Designing a minibinder against a DUF1667 domain-containing protein

The surface this binder covers is a stretch of beta strand, with a helix on one side and loops nearby. It belongs to a DUF1667 domain-containing protein from an Oscillospiraceae bacterium. The binder has 83 residues and meets it with its first and third helices. All structures and outcomes here come from a computational model, so they are plausible but untested.

Target sequence: MNRELTCIICPKGCLLRVEGNESDLIATGNACPRGAQYAKQECTNPVRTLTTVLRVSNRCDTMVAVKTLRPIPKAAIPAAMAQLRNITVTAPVSIGDTVLDDLFGSPVVVTKGAE

Starting binder: GDDSIDKELLKLMNEQLKMIVKLAGKYGKIEFKPADSPKELVKELIKIRKALAEIKDKFSDPEVQKDIQTFMEIIQNMIQMIN

This is the structural model for those sequences.
Amino acid sequence: MNRELTCIICPKGCLLRVEGNESDLIATGNACPRGAQYAKQECTNPVRTLTTVLRVSNRCDTMVAVKTLRPIPKAAIPAAMAQLRNITVTAPVSIGDTVLDDLFGSPVVVTKGAE
Amino acid sequence: GDDSIDKELLKLMNEQLKMIVKLAGKYGKIEFKPADSPKELVKELIKIRKALAEIKDKFSDPEVQKDIQTFMEIIQNMIQMIN
């Protein structure tokens, strides 16, 4: 593995480099130890916040926006998107409403409602 | 680029982008071309986000601006998911 990424832990935004095997990664370019740990985590167990739109069953040309409340494993994204594509909501729907209680370790919440 | 995206994720992201373009069509015409690779998908996402920004500048209604901004944020997140 030989990957570059920007650290988000430190306000400096260090350019990090990760090299080696998954079991023996070396991170460099960090100004603090947390930067090195962040770089190794991102290269071995990446997580992402999933955002998407859902159809509204009782409206013609509107949608609701949703997101996972917490980041979920990057590897789970295809399965998560496939599950969400099968979901429609019924208006009215408000910001903060929970659409699913658990999608790969996170609730899915509304970020843009529909009246 | 990064070829770690599998074909299933690429298909799902193309379908998602198609839905966003259809929904945003009430605000302005946006052309959509399904992407055959992650590199092409990122280019298409950037193009559509830019088109949405241009459409947004033509509206003063805060609710329309909020809708368009929501589409642009979802597109930005899709780019980050490919990273």
């Amino acid at each position: 593995m030989n990957r570059e990424l920007t650290c988000i832990i430190c306000p400096k935004g260090c350019l990090l480099r990760v090299e080696g095997n998954e079991s023996d990664l070396i991170a460099t370019g960090n100004a603090c130890p947390r930067g090195a740990q962040y770089a190794k985590q991102e290269c071995t167990n990446p997580v992402r916040t999933l955002t998407t739109v859902l159809r509204v069953s009782n409206r013609c040309d509107t949608m609701v926006a949703v997101k996972t409340l917490r980041p979920i494993p990057k590897a789970a994204i295809p399965a998560a998107m496939a599950q969400l594509r099968n979901i429609t909501v019924t208006a009215p729907v408000s910001i903060g409403d929970t659409v699913l209680d658990d999608l790969f370790g996170s609730p899915v919440v509304v970020t843009k409602g529909a009246e | 680029g990064d070829d770690s995206i599998d074909k299933e994720l690429l298909k799902l992201m193309n379908e998602q982008l198609k839905m966003i373009v259809k929904l945003a069509g009430k605000y302005g015409k946006i052309e959509f071309k399904p992407a055959d690779s992650p590199k092409e998908l990122v280019k298409e996402l950037i193009k559509i986000r830019k088109a949405l920004a241009e459409i947004k500048d033509k509206f003063s209604d805060p609710e329309v601006q909020k809708d368009i901004q929501t589409f642009m944020e979802i597109i930005q997140n899709m780019i980050q998911m490919i990273n």

Each variant makes its swaps in the binder and is compared with the baseline, the best design so far.

Q: What does D6S+L12D do to the starting design?

A: The predicted effect is negative, and the model cannot place the binder reliably. Binder Leu12, in the first helix, rests on target Met81, Ala82 and Arg85, while binder Asp6 is a loop residue with no lasting contact. Burying a charge against that largely nonpolar patch is the likelier problem.

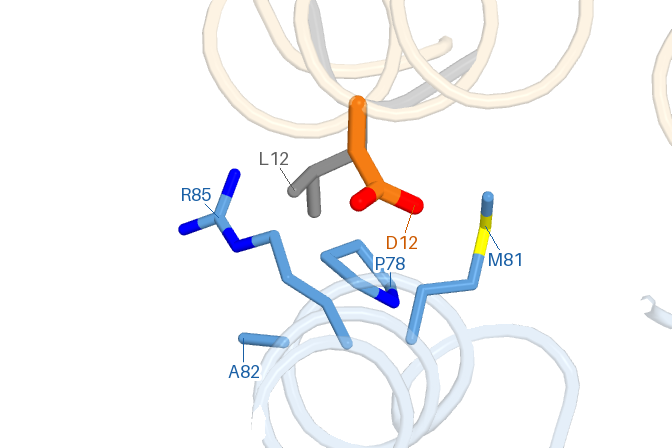
L12D on the earlier pose by target Met81, Ala82 and Arg85, with the old side chain gray, the new one orange and the target's residues blue. Each close-up shows one of several predicted models, with close polar atoms joined by dashes; the description keeps to bonds found in a majority of the models.

Q: How does Q16N+I74V+N77S+Q80D fare?

A: It comes out ahead in the prediction and becomes the baseline. Binder Asn16 keeps the hydrogen bond to target Thr52 and adds packing on target Met81. In the third helix, Val74 adds target Val53 to its contacts with Thr51 and Thr52. Binder Ser77 still bonds to the backbone of target Thr49 and Thr51, and binder Asp80 keeps a backbone bond with target Arg48. Shorter side chains may seat better along the strand, though no single swap can take the credit.

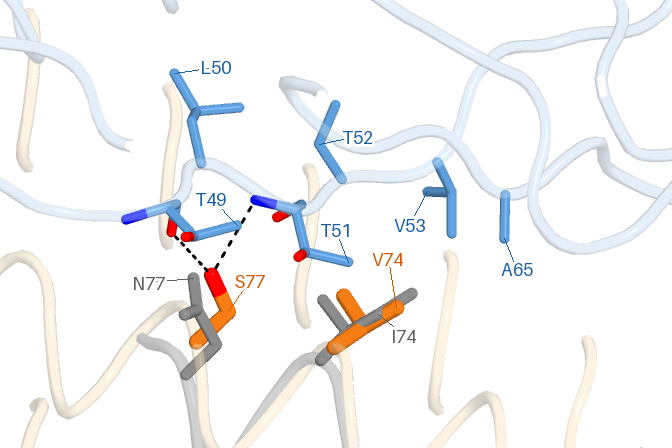
N77S and I74V beside target Thr49, Thr51, Thr52 and Val53.

Q: What about L12V+N16Q+D80S+N83V?

A: The prediction is essentially unchanged, so the baseline stays. Binder Val12 no longer reaches target Ala82, and binder Gln16 holds target Thr52 but leaves Met81. At the binder's tail, Ser80 and Val83 give up backbone hydrogen bonds and only graze target Arg48. Those bonds appear dispensable here.

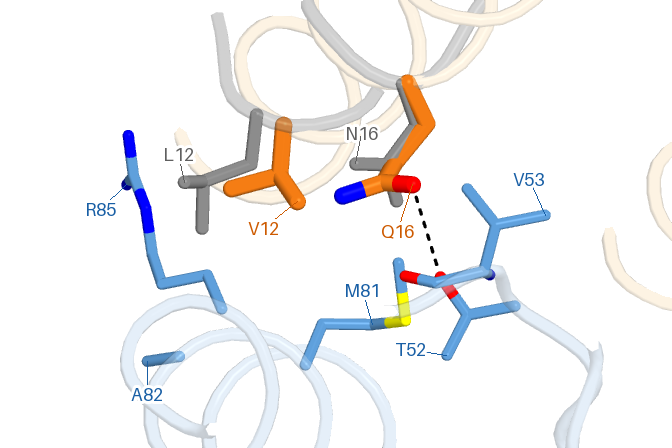
L12V and N16Q near target Thr52, Met81, Ala82 and Arg85.

Q: What happens with K26V+D67K?

A: The pair is predicted to diminish binding, and no dependable pose emerges. Binder Lys26, in the first helix, only brushes target Asp61, but Asp67 in the third forms a salt bridge with target Lys112. Turning that attraction into repulsion is a plausible cause.

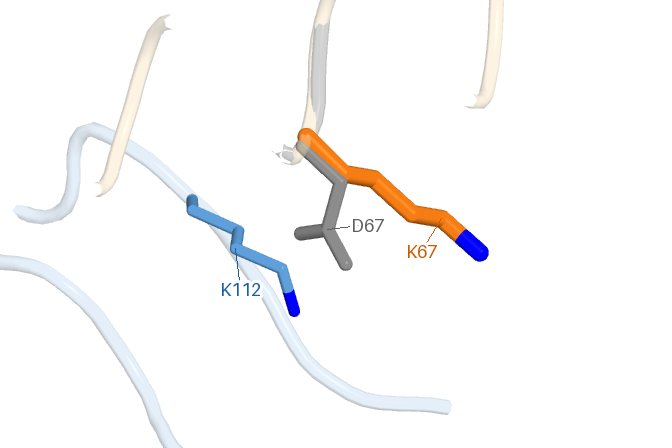
D67K on the earlier pose, next to target Lys112.

Q: Does L9M+L12M+K66S+I82S change anything?

A: It comes out level and is not kept. Binder Met12 covers the same patch as leucine, and binder Met9 extends from target Pro78 to Met81. Binder positions 66 and 82, in the third helix, have little or no contact either way. The target helix seems to accept different nonpolar shapes.

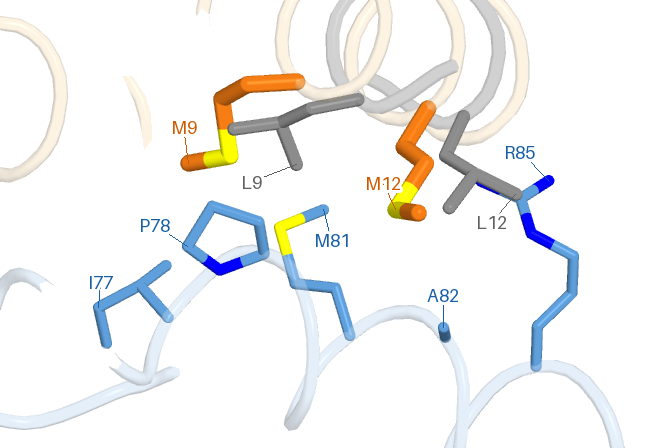
L12M and L9M against target Pro78, Met81, Ala82 and Arg85.

Q: Where does D3K+L12I land?

A: It is predicted to boost binding, and both swaps join the baseline. Binder position 3, in the opening loop, has no lasting contact before or after, and Ile12 touches the same target residues as leucine. Elsewhere, binder Asn16 gains target Val53 and binder Leu23 gains target Asp61, while the salt bridge to target Lys112 lapses. The first helix may settle differently, but the contacts give no clear explanation.

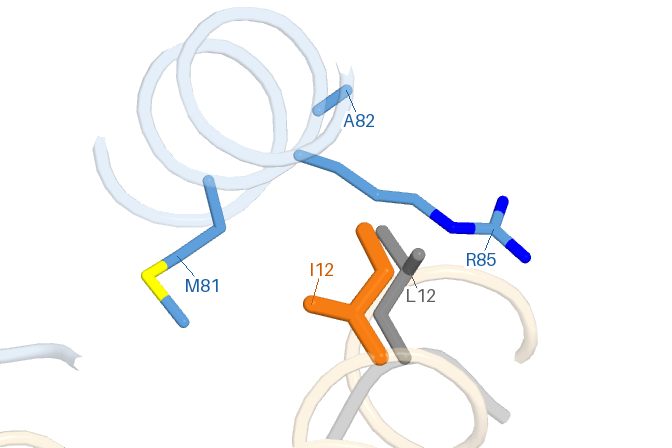
L12I against target Met81, Ala82 and Arg85.

Q: What is the effect of I12M+L23Y+T70E+V74M?

A: The predicted effect is neutral, and the baseline stands. Binder Met12 keeps its partners, as does Tyr23 on the target loop from Asp61 to Met63. Binder Glu70 trades packing on target Lys112 for a salt bridge, and binder Met74 moves from target Thr51 to Met63 and Ala65. The larger side chains are accommodated without evident benefit.

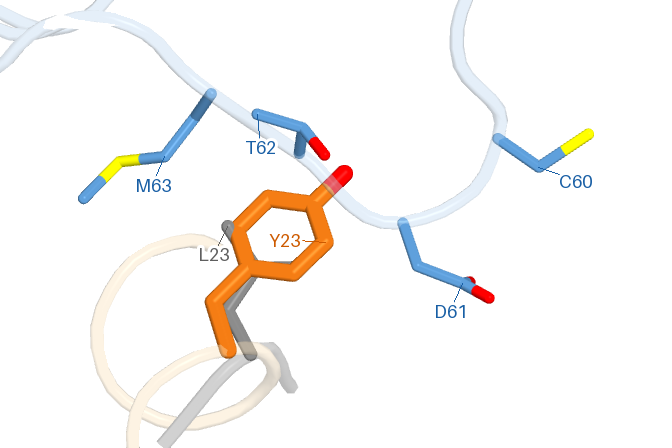
L23Y beside target Asp61, Thr62 and Met63.

Q: How about E15I+N16D+F71M+N83P?

A: This variant comes out far behind in the prediction. Binder Ile15 merely leans on target Arg85, where glutamate makes a salt bridge. Binder Asp16 pairs with that arginine instead, abandoning target Thr52 and Val53. Binder Met71 still touches target Met63, while Pro83 loses the tail's backbone bonds. Losing the hold on the strand may matter, but the causes are entangled.

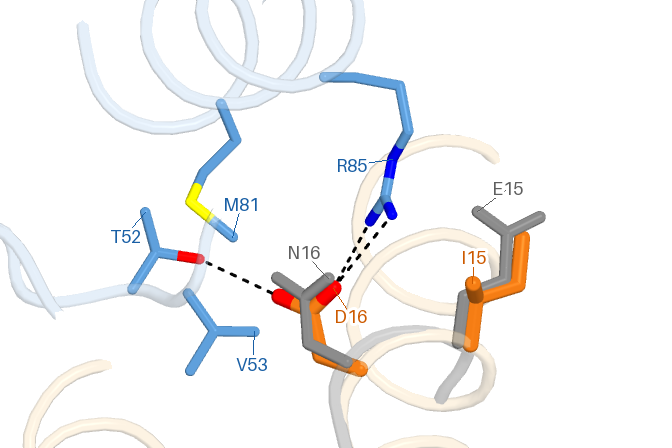
N16D and E15I near target Thr52, Val53 and Arg85.

Q: And K11E+N16D?

A: The prediction hardly moves, and neither swap is retained. Binder Glu11 removes a positive charge near target Arg85 but forms no lasting contact. With binder Glu15 present, Asp16 stays on target Thr52 and Val53. Aspartate at 16 therefore seems insufficient to explain the previous result.

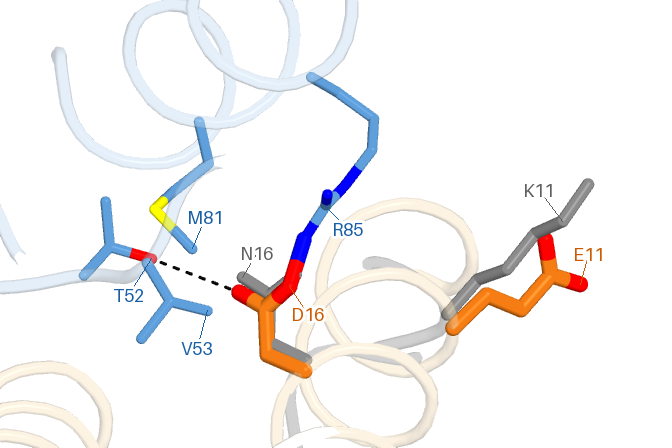
N16D and K11E near target Thr52, Val53 and Arg85.

Q: What does K11E+I12L+F71M+D80E bring?

A: The predicted effect is negative. Binder Glu11 again finds no partner, and binder Glu80 makes a backbone bond with target Arg48. However, binder Leu12 misses target Ala82, and binder Met71 scarcely reaches target Met63, which phenylalanine packs against. Thinner nonpolar packing is a reasonable explanation.

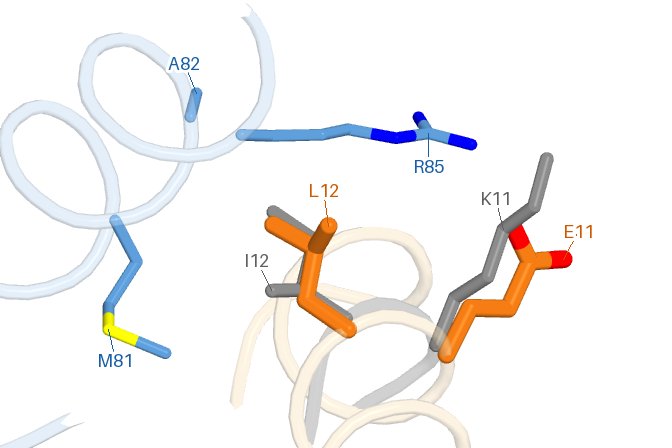
I12L and K11E by target Met81, Ala82 and Arg85.

Q: What follows from I12K+E15D?

A: Binding is predicted to diminish sharply, with no trustworthy pose. Lysine at binder position 12 would bring a charge onto target Met81 and Ala82, close to the positive Arg85. Aspartate at binder position 15 may be too short for the salt bridge to that arginine. Either could contribute.

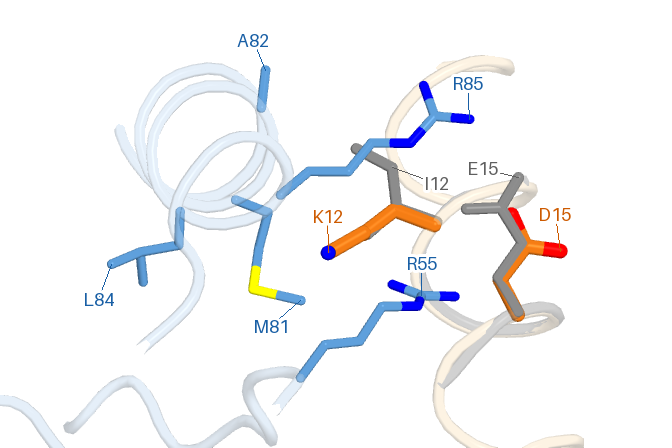
I12K and E15D on the earlier pose, near target Met81, Ala82 and Arg85.

Q: How does N16M+F71W compare?

A: It ties in the prediction, leaving the baseline in place. Binder Met16 exchanges the hydrogen bond to target Thr52 for packing on Thr52, Val53 and Met81. Binder Trp71 shifts from target Met63 to Val53 and Lys112. Nonpolar contact may compensate for the missing bond.

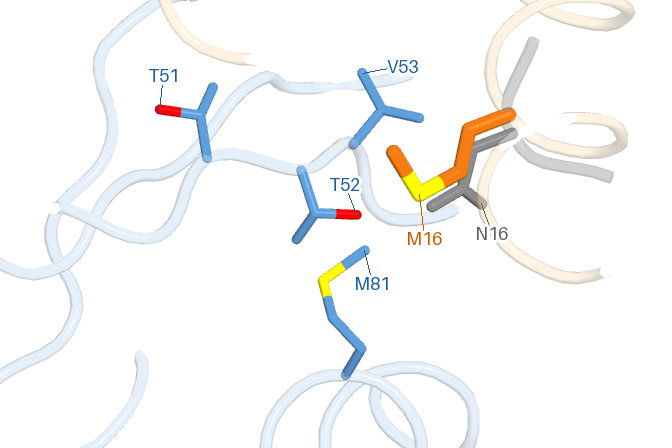
N16M among target Thr52, Val53 and Met81.

Q: What do we get from K11F+M81R?

A: The predicted effect is strongly negative, and the binder's placement becomes uncertain. Binder Lys11 only lies near target Arg85, whereas the binder's Met81, late in the third helix, nestles against the target's Leu50, Ile77 and Met81. A charged arginine probably suits that greasy site poorly, though the swaps are not tested separately.

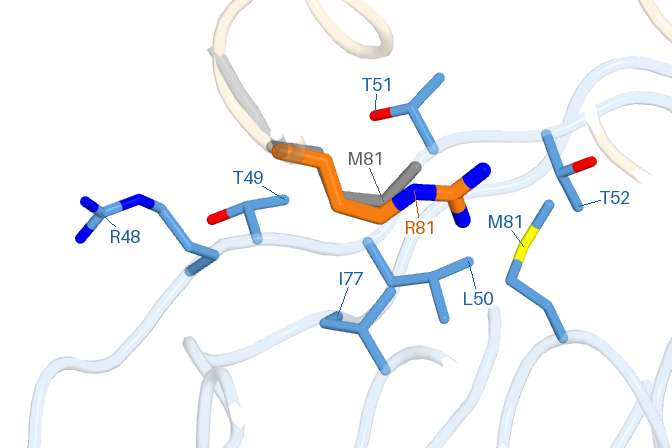
M81R on the earlier pose, facing target Leu50, Ile77 and Met81.

Q: What about L9P+M13L+M19R+M78Q?

A: It falls behind in the prediction. Binder Pro9 keeps target Pro78 but loses Ile77 and Met81, and proline can also disturb a helix. Binder Arg19 gives up methionine's packing on target Val53 and Arg55, bringing positive charge to an already positive area. These losses probably outweigh binder Leu13's closer contact with target Met81. Binder position 78 only skims the strand either way.

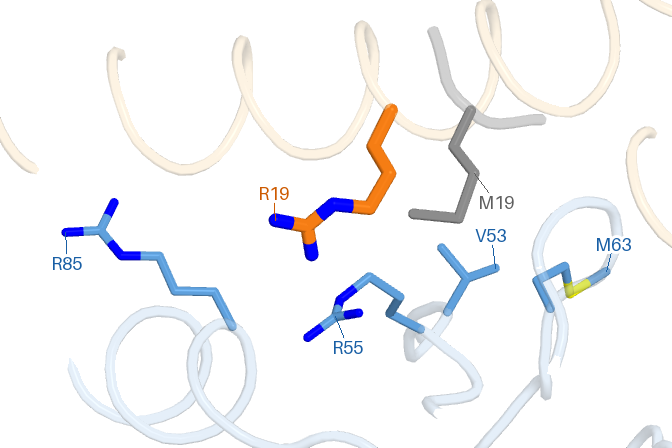
M19R near target Val53, Arg55 and Arg85.

Q: How does Q76N+S77M turn out?

A: It is predicted to diminish binding. Binder position 76 has no lasting contact in either form, but Met77 lies on target Leu50 where serine lies on Thr51. The pose shifts: binder Leu9 and Ile12 leave target Met81, and binder Asn16 loses target Thr52. New salt bridges to target Arg48 and Lys112 do not make up for it. The longer side chain may be levering the binder aside.

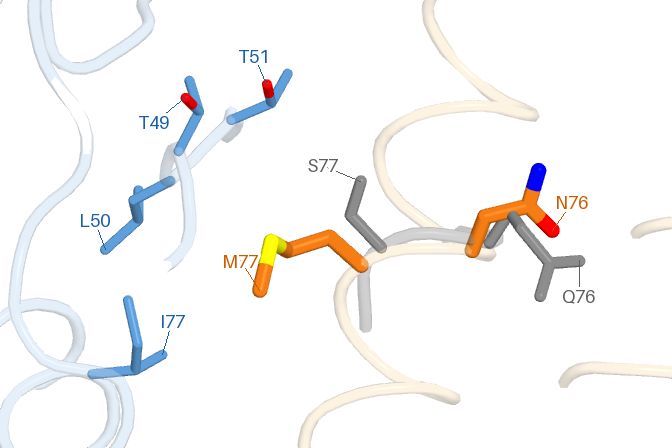
S77M by target Leu50 and Thr51, with the old binder laid onto the new pose.

Q: What does V74I+N83I do?

A: The predicted effect is negligible, so the baseline holds. Binder Ile74 reaches target Thr52 as well as Thr51. Binder Ile83 keeps the backbone bond to target Lys74 and drops the one to Arg48. Both positions look tolerant.

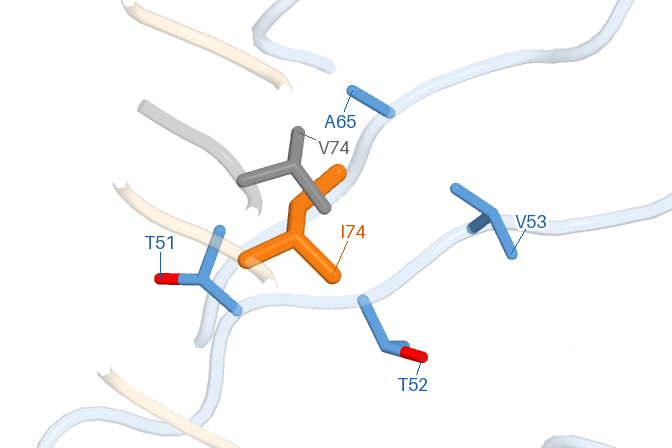
V74I beside target Thr51 and Thr52.

Q: What happens with L23D+T70I?

A: It comes out far ahead in the prediction and becomes the baseline. Binder Asp23 leaves target Asp61, stays against Thr62 and Met63, and adds a hydrogen bond to the Met63 backbone. Binder Ile70 packs on target Lys112 as threonine does, presumably suiting the lysine's hydrocarbon stem. Binder Met19 also spreads onto target Leu54 and Met63. The backbone bond may anchor the first helix, but the gain belongs to the pair.

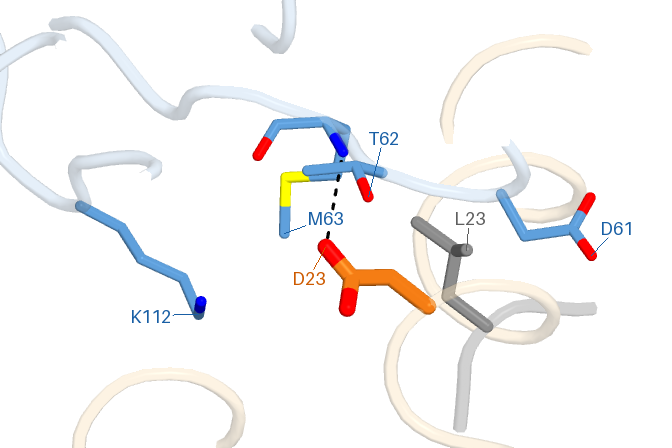
L23D beside target Asp61, Thr62, Met63 and Lys112.

This is the best design overall, carrying D3K+L12I+Q16N+L23D+T70I+I74V+N77S+Q80D. It is predicted to bind far better than the start, and the model is confident in its interface.

Final binder: GDKSIDKELLKIMNENLKMIVKDAGKYGKIEFKPADSPKELVKELIKIRKALAEIKDKFSDPEVQKDIQIFMEVIQSMIDMIN

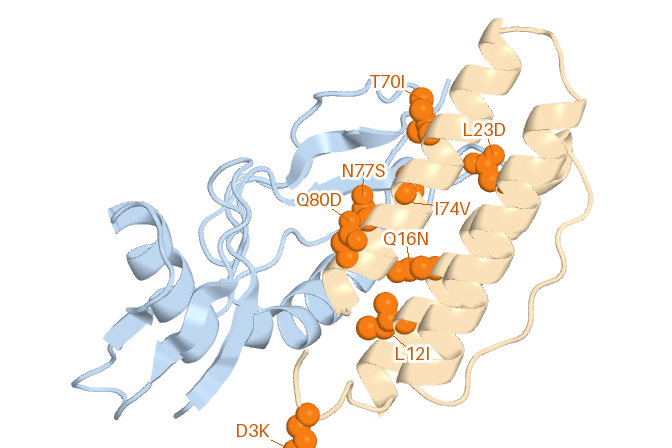
The final complex, with the target pale blue, the binder pale orange and the side chains that differ from the start as orange spheres.

What the predictions favor is nonpolar packing with well-placed polar groups around it. Against the target helix, that means nonpolar side chains at binder positions 9 and 12, with isoleucine at 12 in the best design, and Glu15 paired with target Arg85. Along the strand, they favor binder Met19 on target Val53, binder Met81 on target Leu50, and a small residue at binder position 77 by target Thr51. Around target Met63 and Lys112, they favor binder Asp23 together with Ile70, an aromatic residue at 71 and Asp67.

Binder positions 16, 74 and 83 allow some variety. The changes to avoid, each seen only alongside other swaps, are a charge at binder position 12, positive charge at 19, 67 or 81, proline at 9, bulk at 77, methionine at 71 and the loss of Glu15.